The target was the phage gp6-like head-tail connector protein from Bacilli.

Target sequence: MNLNEELLPSVKGTLGVTWTHRDKDILEMIDEGIAFLESRASPLYFSFDDKNNVARSSRKLLKEYCRYAWAGTAAYFENDYRSDILNLQITAASFERSRPK

Starting minibinder sequence: SKLSPEQKKKLLKAIIEAIKDGDVAAVVKLLKLYKTYEGKSITKEELKEMMNAVGKDDEEVRNAIIEVIEQ

Co-folded model of the target and the binder:
Amino acid sequence: MNLNEELLPSVKGTLGVTWTHRDKDILEMIDEGIAFLESRASPLYFSFDDKNNVARSSRKLLKEYCRYAWAGTAAYFENDYRSDILNLQITAASFERSRPK
Amino acid sequence: SKLSPEQKKKLLKAIIEAIKDGDVAAVVKLLKLYKTYEGKSITKEELKEMMNAVGKDDEEVRNAIIEVIEQ
């Protein structure tokens, strides 16, 4: 199962969606959200198998990105979540430095 | 917008640790992030602390710090 498919149920829960006929659209939003967040903070992790604070924060922000994109307001996401994106940037950089080699 | 006091402490700590380790890539990344949010408000004391953390012969890290600050 690829990452976007792994994340799909969680994102659908945030959107309040129980049907499946637009799952492809939501998978594309997930992909766009991951690309956006990775362009702002790296390295990031999103899988539920990633048991670290970067992954938890990344998934939280991804769900909020998708909520904004679903509502047609993605352009406002970065400004509204600027402080959270900064926290992710710091956390990701600190985690990368602390990783066992 | 400016960093919160907590965010500022966390980021400065990460910068100092990267400097001490000689991790040029991390120093550049974290300093650019700091500059983005704090801009021209990097204090003389903060710069002194960074330079004091540089290894004695680590000119690469020293030059990286200067280059980012002078941009």

All structures and binding outcomes described here were predicted by computation, and none was measured in an assay.

## Mutant 1: Ala25Glu

Ala25Glu, in helix 2 of the binder, left the ranking about the same. The starting design, which served as the first template, had no reliable placement on the target, and the new glutamate found no lasting partner there. The mutation was not kept.

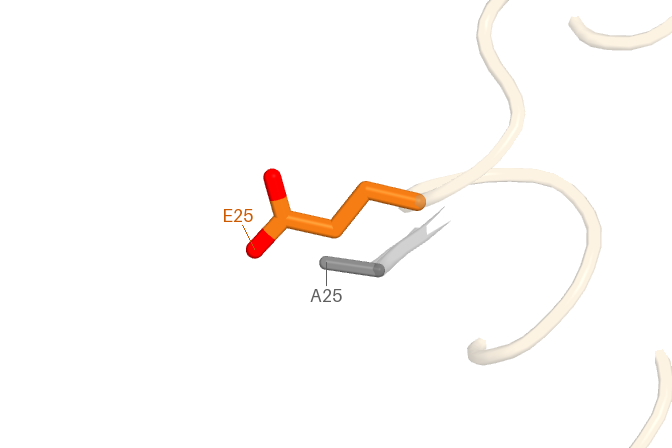
Ala25Glu, with the old side chain in gray and the new one in orange; target residues, blue in the close-ups, are too distant to be drawn here. These views use one predicted model apiece and draw its polar contacts as dashes; a bond that most other predictions lack is treated as absent in the text.

## Mutant 2: Ala18Tyr and Leu30Tyr

The pairing of Ala18Tyr in helix 1 with Leu30Tyr in helix 2 ranked lower than the template. Neither design settled into a definite binding mode, so contacts could not explain the decline, and neither tyrosine could be singled out.

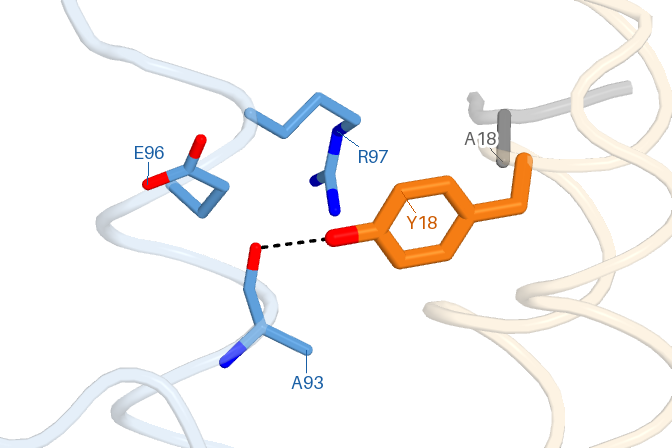
Ala18Tyr, shown with target residues Ala93, Glu96 and Arg97.

## Mutant 3: Tyr37Trp

Tyr37Trp, in helix 2, was predicted to be tolerated, with no clear gain or loss. The binder's position on the target remained uncertain with either aromatic ring, and the starting design stayed as the template.

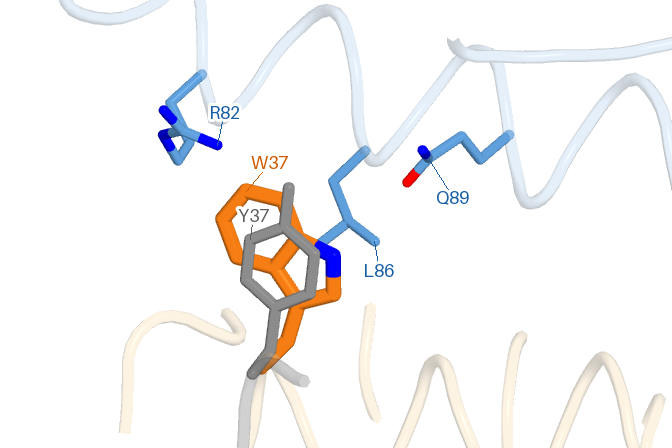
Tyr37Trp, shown with target residues Arg82, Leu86 and Gln89.

## Mutant 4: Ala26Leu and Leu30Phe

Ala26Leu and Leu30Phe, a turn apart on helix 2, were together favored by the calculation. A defined complex emerged, in which the binder's Leu26 rested against target Ala93 and Arg97, and its Phe30 against target Ile90 and Ala93.

Alanine's small side chain leaves room on a helix surface for larger groups from a partner, and the two enlarged residues plausibly covered this nonpolar patch around target Ala93. Their separate shares were not resolved by this comparison. The double mutant became the template.

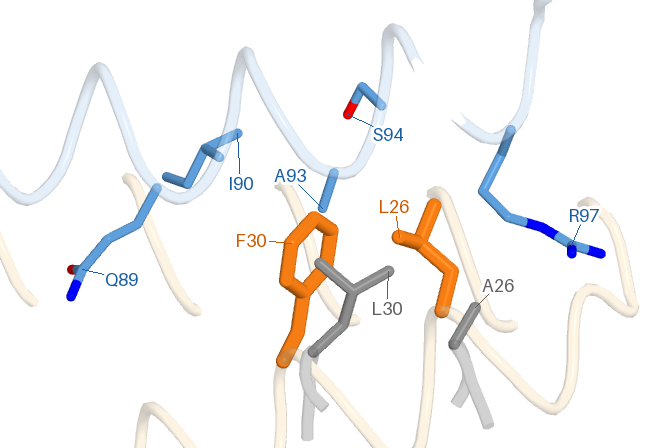
Ala26Leu and Leu30Phe, shown with target residues Gln89, Ile90, Ala93, Ser94 and Arg97.

## Mutant 5: Lys29Leu

Predicted affinity fell with Lys29Leu in helix 2. In the template, the lysine had donated a hydrogen bond to the backbone of Ser42, in a target loop, while lying against target Ala93. With leucine, the complex was no longer well defined. Leucine offers nonpolar surface but has no side-chain donor, which suggested that the link to the loop helped to orient the binder.

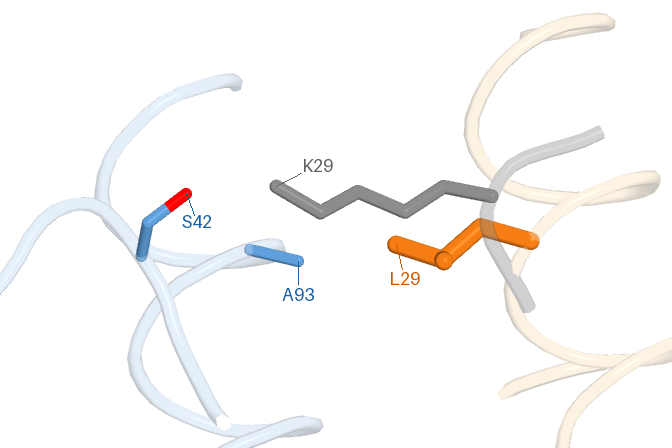
Lys29Leu, shown with target residues Ser42 and Ala93.

## Mutant 6: Ala25Glu

Ala25Glu, now made on the template carrying Leu26 and Phe30, ranked higher. Alanine had only grazed target Arg97, whereas glutamate lay along that side chain and formed a salt bridge with it. Elsewhere, the binder's Gln7 lost contact with target Ser83.

The same mutation had made no difference in the starting design. A likely reason was that the charge pair became useful only once the neighboring hydrophobic residues held helix 2 in place. Glu25 was carried forward.

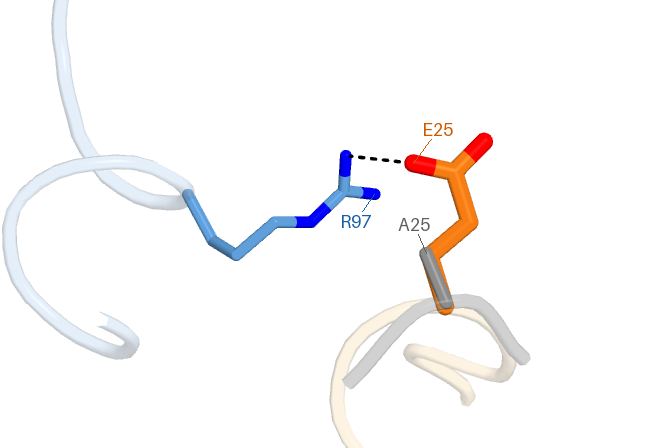
Ala25Glu, shown with target residue Arg97.

## Mutant 7: Leu11Tyr

Leu11Tyr, in helix 1, was predicted to be severely damaging. The leucine had made only marginal contact with target Ile90, yet its replacement left the binder without a dependable position. The longer, rigid tyrosine may not have fitted between the helices, or may have carried its hydroxyl into nonpolar surroundings. A light contact did not necessarily mean spare room.

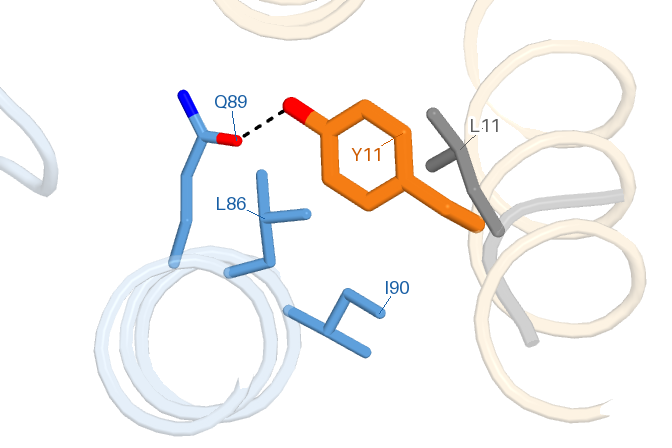
Leu11Tyr, shown with target residues Leu86, Gln89 and Ile90.

## Mutant 8: Lys10Leu and Leu26Met

Lys10Leu in helix 1, combined with Leu26Met in helix 2, ranked far below the template. The binder's Lys10 had leaned on target Ile90, and its Leu26 had covered target Ala93, Ser94 and Arg97. No clear binding mode survived the two changes. Exchanging a straight chain for a branched one at one site, and the reverse at the other, may have spoiled the fit, though either mutation could have been responsible.

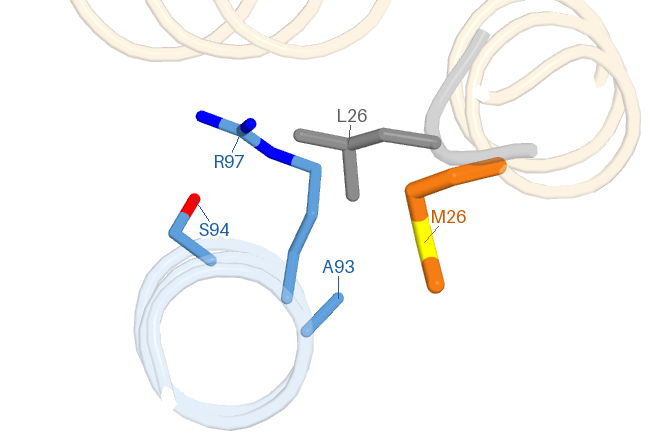
Leu26Met, shown with target residues Ala93, Ser94 and Arg97.

## Mutant 9: Gln7Thr

With Gln7Thr, near the start of helix 1, predicted affinity fell steeply. Glutamine had rested against target Leu86, while the threonine mutant could not be placed with any certainty. Threonine branches close to the backbone and is less suited to a helix, so it may have disturbed both this contact and the local structure.

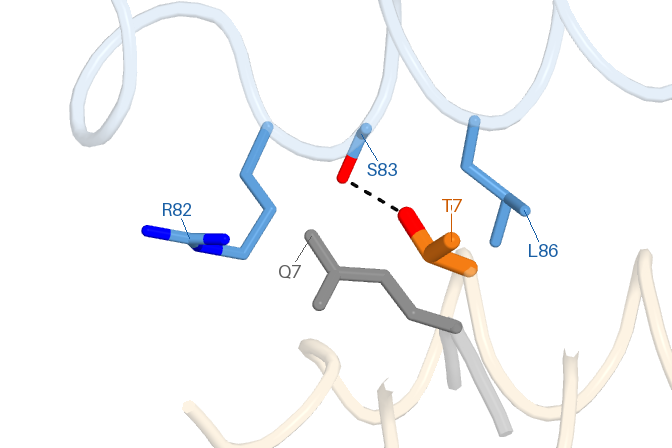
Gln7Thr, shown with target residues Arg82, Ser83 and Leu86.

## Mutant 10: Gln7Asp

Gln7Asp, at the same position, was predicted to be highly advantageous. Aspartate preserved the contact with target Leu86 and also met target Ser83, with which it formed a hydrogen bond. The binder's Leu3 and Leu11 both gained contact with target Leu86 as well.

The short carboxylate side chain apparently anchored this end of helix 1 and let the surrounding leucines close in. Since threonine is also short and polar, the benefit probably depended on aspartate's particular shape or charge. Asp7 joined Glu25, Leu26 and Phe30 in the template.

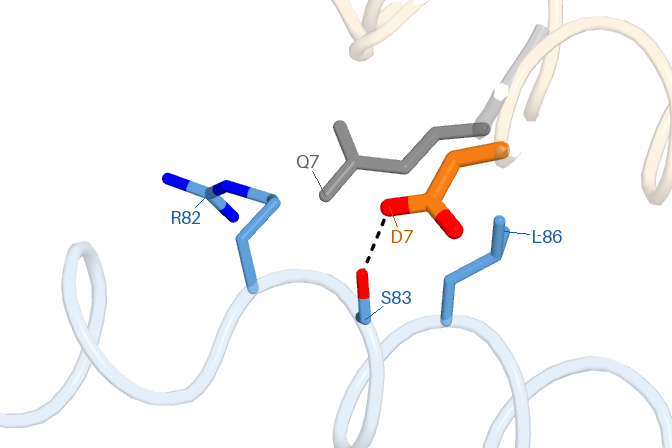
Gln7Asp, shown with target residues Arg82, Ser83 and Leu86.

## Mutant 11: Lys29Arg

Lys29Arg ranked about level with the template. Arginine retained both the hydrogen bond to the backbone of target Ser42 and the contact with target Ala93, and it added a salt bridge to target Glu96. That extra pairing brought no evident benefit, perhaps because exposed charges give up favorable interactions with water when they meet. Either long, basic side chain seemed to serve, and lysine was retained.

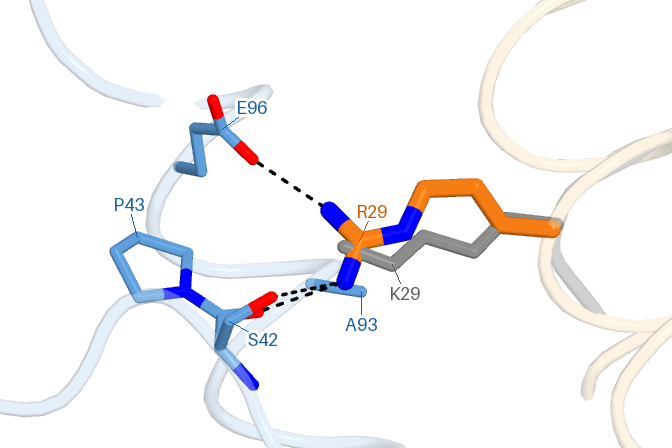
Lys29Arg, shown with target residues Ser42, Pro43, Ala93 and Glu96.

## Mutant 12: Leu11Trp

Leu11Trp was strongly disfavored by the calculation. In this template the binder's Leu11 spanned target Leu86 and Ile90, and with tryptophan the modelled complex lost its definition. Together with the tyrosine result, this pointed to a site that accommodated an aliphatic side chain but not a bulky aromatic one.

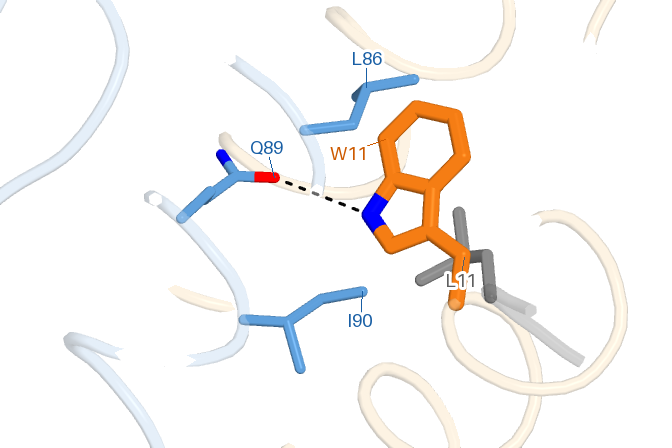
Leu11Trp, shown with target residues Leu86, Gln89 and Ile90.

## Mutant 13: Leu26Ala

Leu26Ala, which restored the starting residue, ranked much lower. Leucine had lain across target Ala93 and Arg97, whereas alanine scarcely reached the arginine. The binder's Glu25 also lost its contact and salt bridge with target Arg97, and its Leu3 parted from target Arg82.

This reversal isolated the contribution of Leu26, since Phe30 was still present. Beyond burying nonpolar surface, the leucine appeared to support the geometry of the adjacent charge pair.

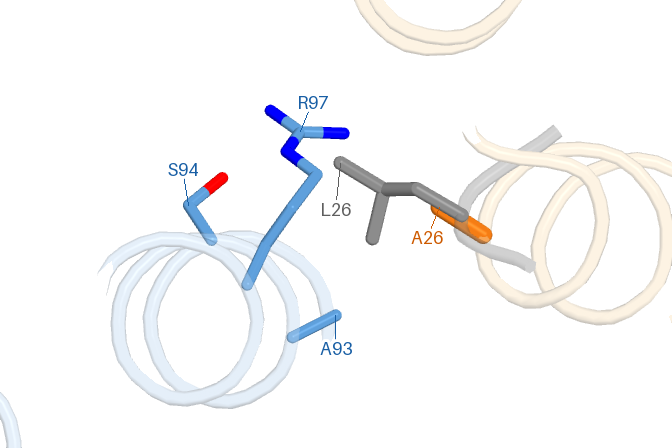
Leu26Ala, shown with target residues Ala93, Ser94 and Arg97.

## Mutant 14: Lys29Arg and Tyr37Gln

When Lys29Arg was combined with Tyr37Gln, predicted affinity fell sharply. The arginine kept lysine's contacts and added further hydrogen bonding to target Ser42 and a salt bridge to target Glu96. The binder's Tyr37, however, had lain against target Arg82 and Gln89 and hydrogen-bonded to the latter, while glutamine merely brushed Arg82.

Contacts changed at the binder's N-terminus too. Ser1 lost its hydrogen bond to target Arg82, Leu3 left target Arg82 and Leu86, and Lys2 brought its positive charge up against that same arginine. Because Lys29Arg alone had been tolerated, removal of the tyrosine was the likelier cause.

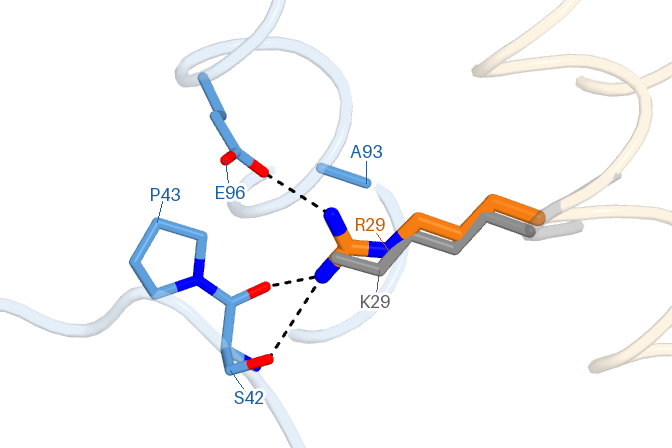
Lys29Arg, shown with target residues Ser42, Pro43, Ala93 and Glu96.

## Mutant 15: Leu33Met

Leu33Met, in helix 2, was disfavored by the calculation. Methionine contacted target Gln89 just as leucine had, and the losses lay elsewhere. The binder's Leu3 and Tyr37 separated from target Arg82, and its Leu11 from target Leu86. The branched shape of leucine may therefore have helped to seat both binder helices against the target.

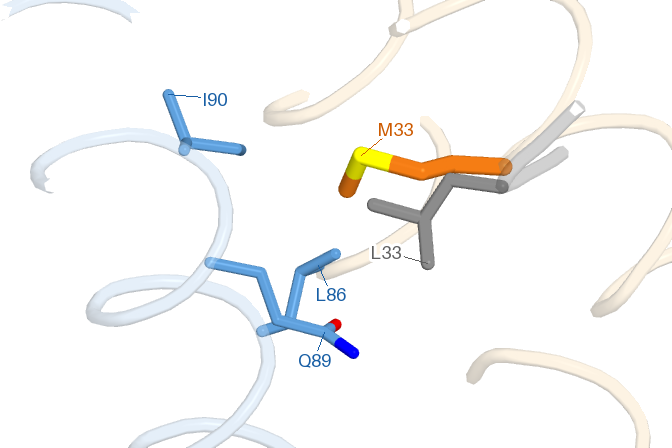
Leu33Met, shown with target residues Leu86, Gln89 and Ile90.

## Mutant 16: Leu26Ile and Lys29Leu

Leu26Ile together with Lys29Leu was predicted to be very damaging. Isoleucine still met target Ala93 but no longer reached target Arg97. Leucine at binder position 29 gave up the hydrogen bond to target Ser42 and only skimmed Ala93. Lys29Leu had already ranked lower on an earlier template and probably contributed again, while the cost of isoleucine was not tested separately.

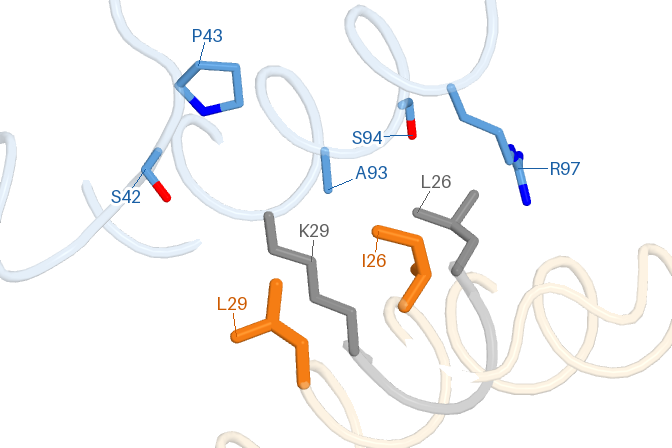
Leu26Ile and Lys29Leu, shown with target residues Ser42, Pro43, Ala93, Ser94 and Arg97.

## Mutant 17: Ala18Phe and Asn52Asp

The mutant carrying Ala18Phe in helix 1 and Asn52Asp in helix 3 ranked lower. Neither original residue had engaged the target consistently, and Asp52 did not do so either. The phenylalanine made only glancing contact with target Ala93 and Ser94.

Target Arg97 exchanged its salt bridge with the binder's Glu25 for one with the binder's Asp21. Binder Phe30 gained contact with target Gln89, while binder Leu11 lost target Ile90. The added ring may have displaced a more favorable arrangement, although the two mutations were not examined apart.

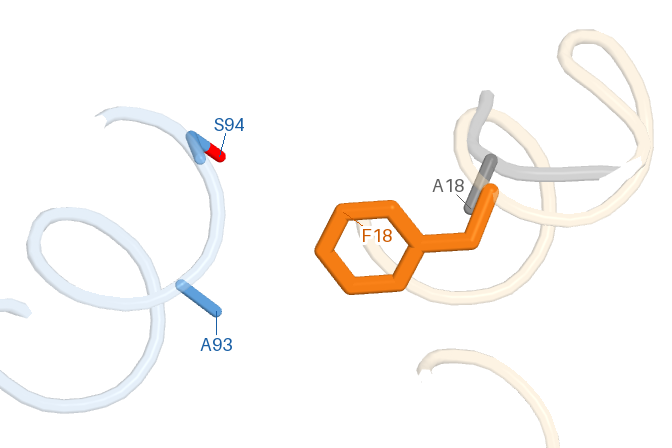
Ala18Phe, shown with target residues Ala93 and Ser94.

## Mutant 18: Tyr37Trp

Tyr37Trp, repeated on the current template, ranked far lower. Tryptophan preserved tyrosine's contacts with target Arg82 and Gln89, including the hydrogen bond to Gln89, and also reached target Ile85. However, the binder's Ser1 lost its hydrogen bond to target Arg82, its Leu3 lost target Arg82 and Leu86, and its Lys2 moved against that arginine.

A similar rearrangement had appeared in the mutant containing Tyr37Gln, suggesting that tyrosine let the N-terminus share this part of the target. The earlier tolerance of tryptophan probably reflected a design with no settled interface to disturb.

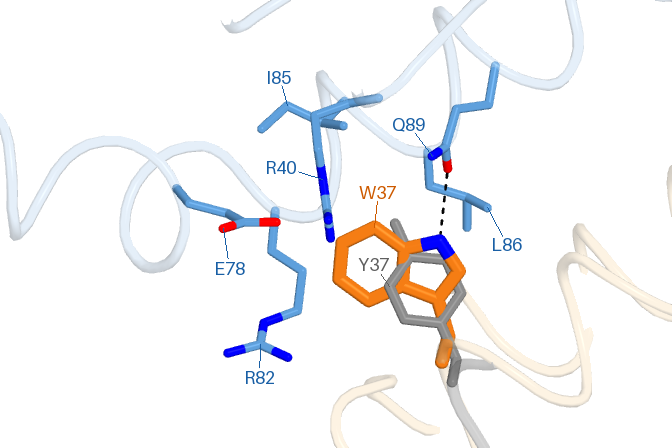
Tyr37Trp, shown with target residues Arg40, Glu78, Arg82, Ile85, Leu86 and Gln89.

## The final design

The best design overall was mutant 10, which carried Gln7Asp, Ala25Glu, Ala26Leu and Leu30Phe. It ranked far higher than the starting design, and its interface was predicted with confidence.

Final sequence: SKLSPEDKKKLLKAIIEAIKDGDVELVVKFLKLYKTYEGKSITKEELKEMMNAVGKDDEEVRNAIIEVIEQ

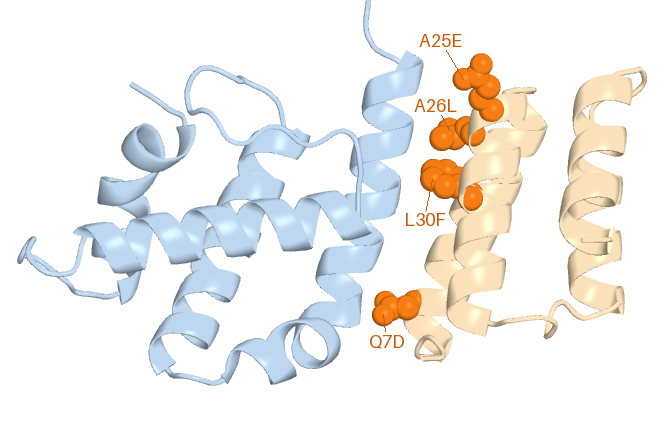
The final complex, with the target in pale blue, the binder in pale orange and the side chains that differ from the start as orange spheres.

## What the target wanted from a binder

The predictions favored a binder that covered the helical stripe of target Leu86, Ile90 and Ala93 with closely fitting nonpolar side chains. Binder Leu3, Leu11, Ala14, Leu26 and Phe30 supplied this cover, with Leu33 alongside on target Gln89.

Polar anchors were favored around that center. At one end, binder Asp7 bonded to target Ser83, binder Tyr37 to target Gln89, and binder Ser1 to target Arg82. At the other, binder Asp23 and Glu25 paired with target Arg97. Binder position 29 called for a long hydrogen-bond donor, lysine or arginine, to reach the backbone of target Ser42.

On the binder, the calculation disfavored large aromatics at position 11, threonine at 7, alanine at 26, leucine at 29, methionine at 33 and, once the interface had formed, tryptophan at 37. An added contact was no guarantee of higher predicted affinity, particularly when the existing arrangements around target Arg82, Leu86 or Arg97 were lost in exchange.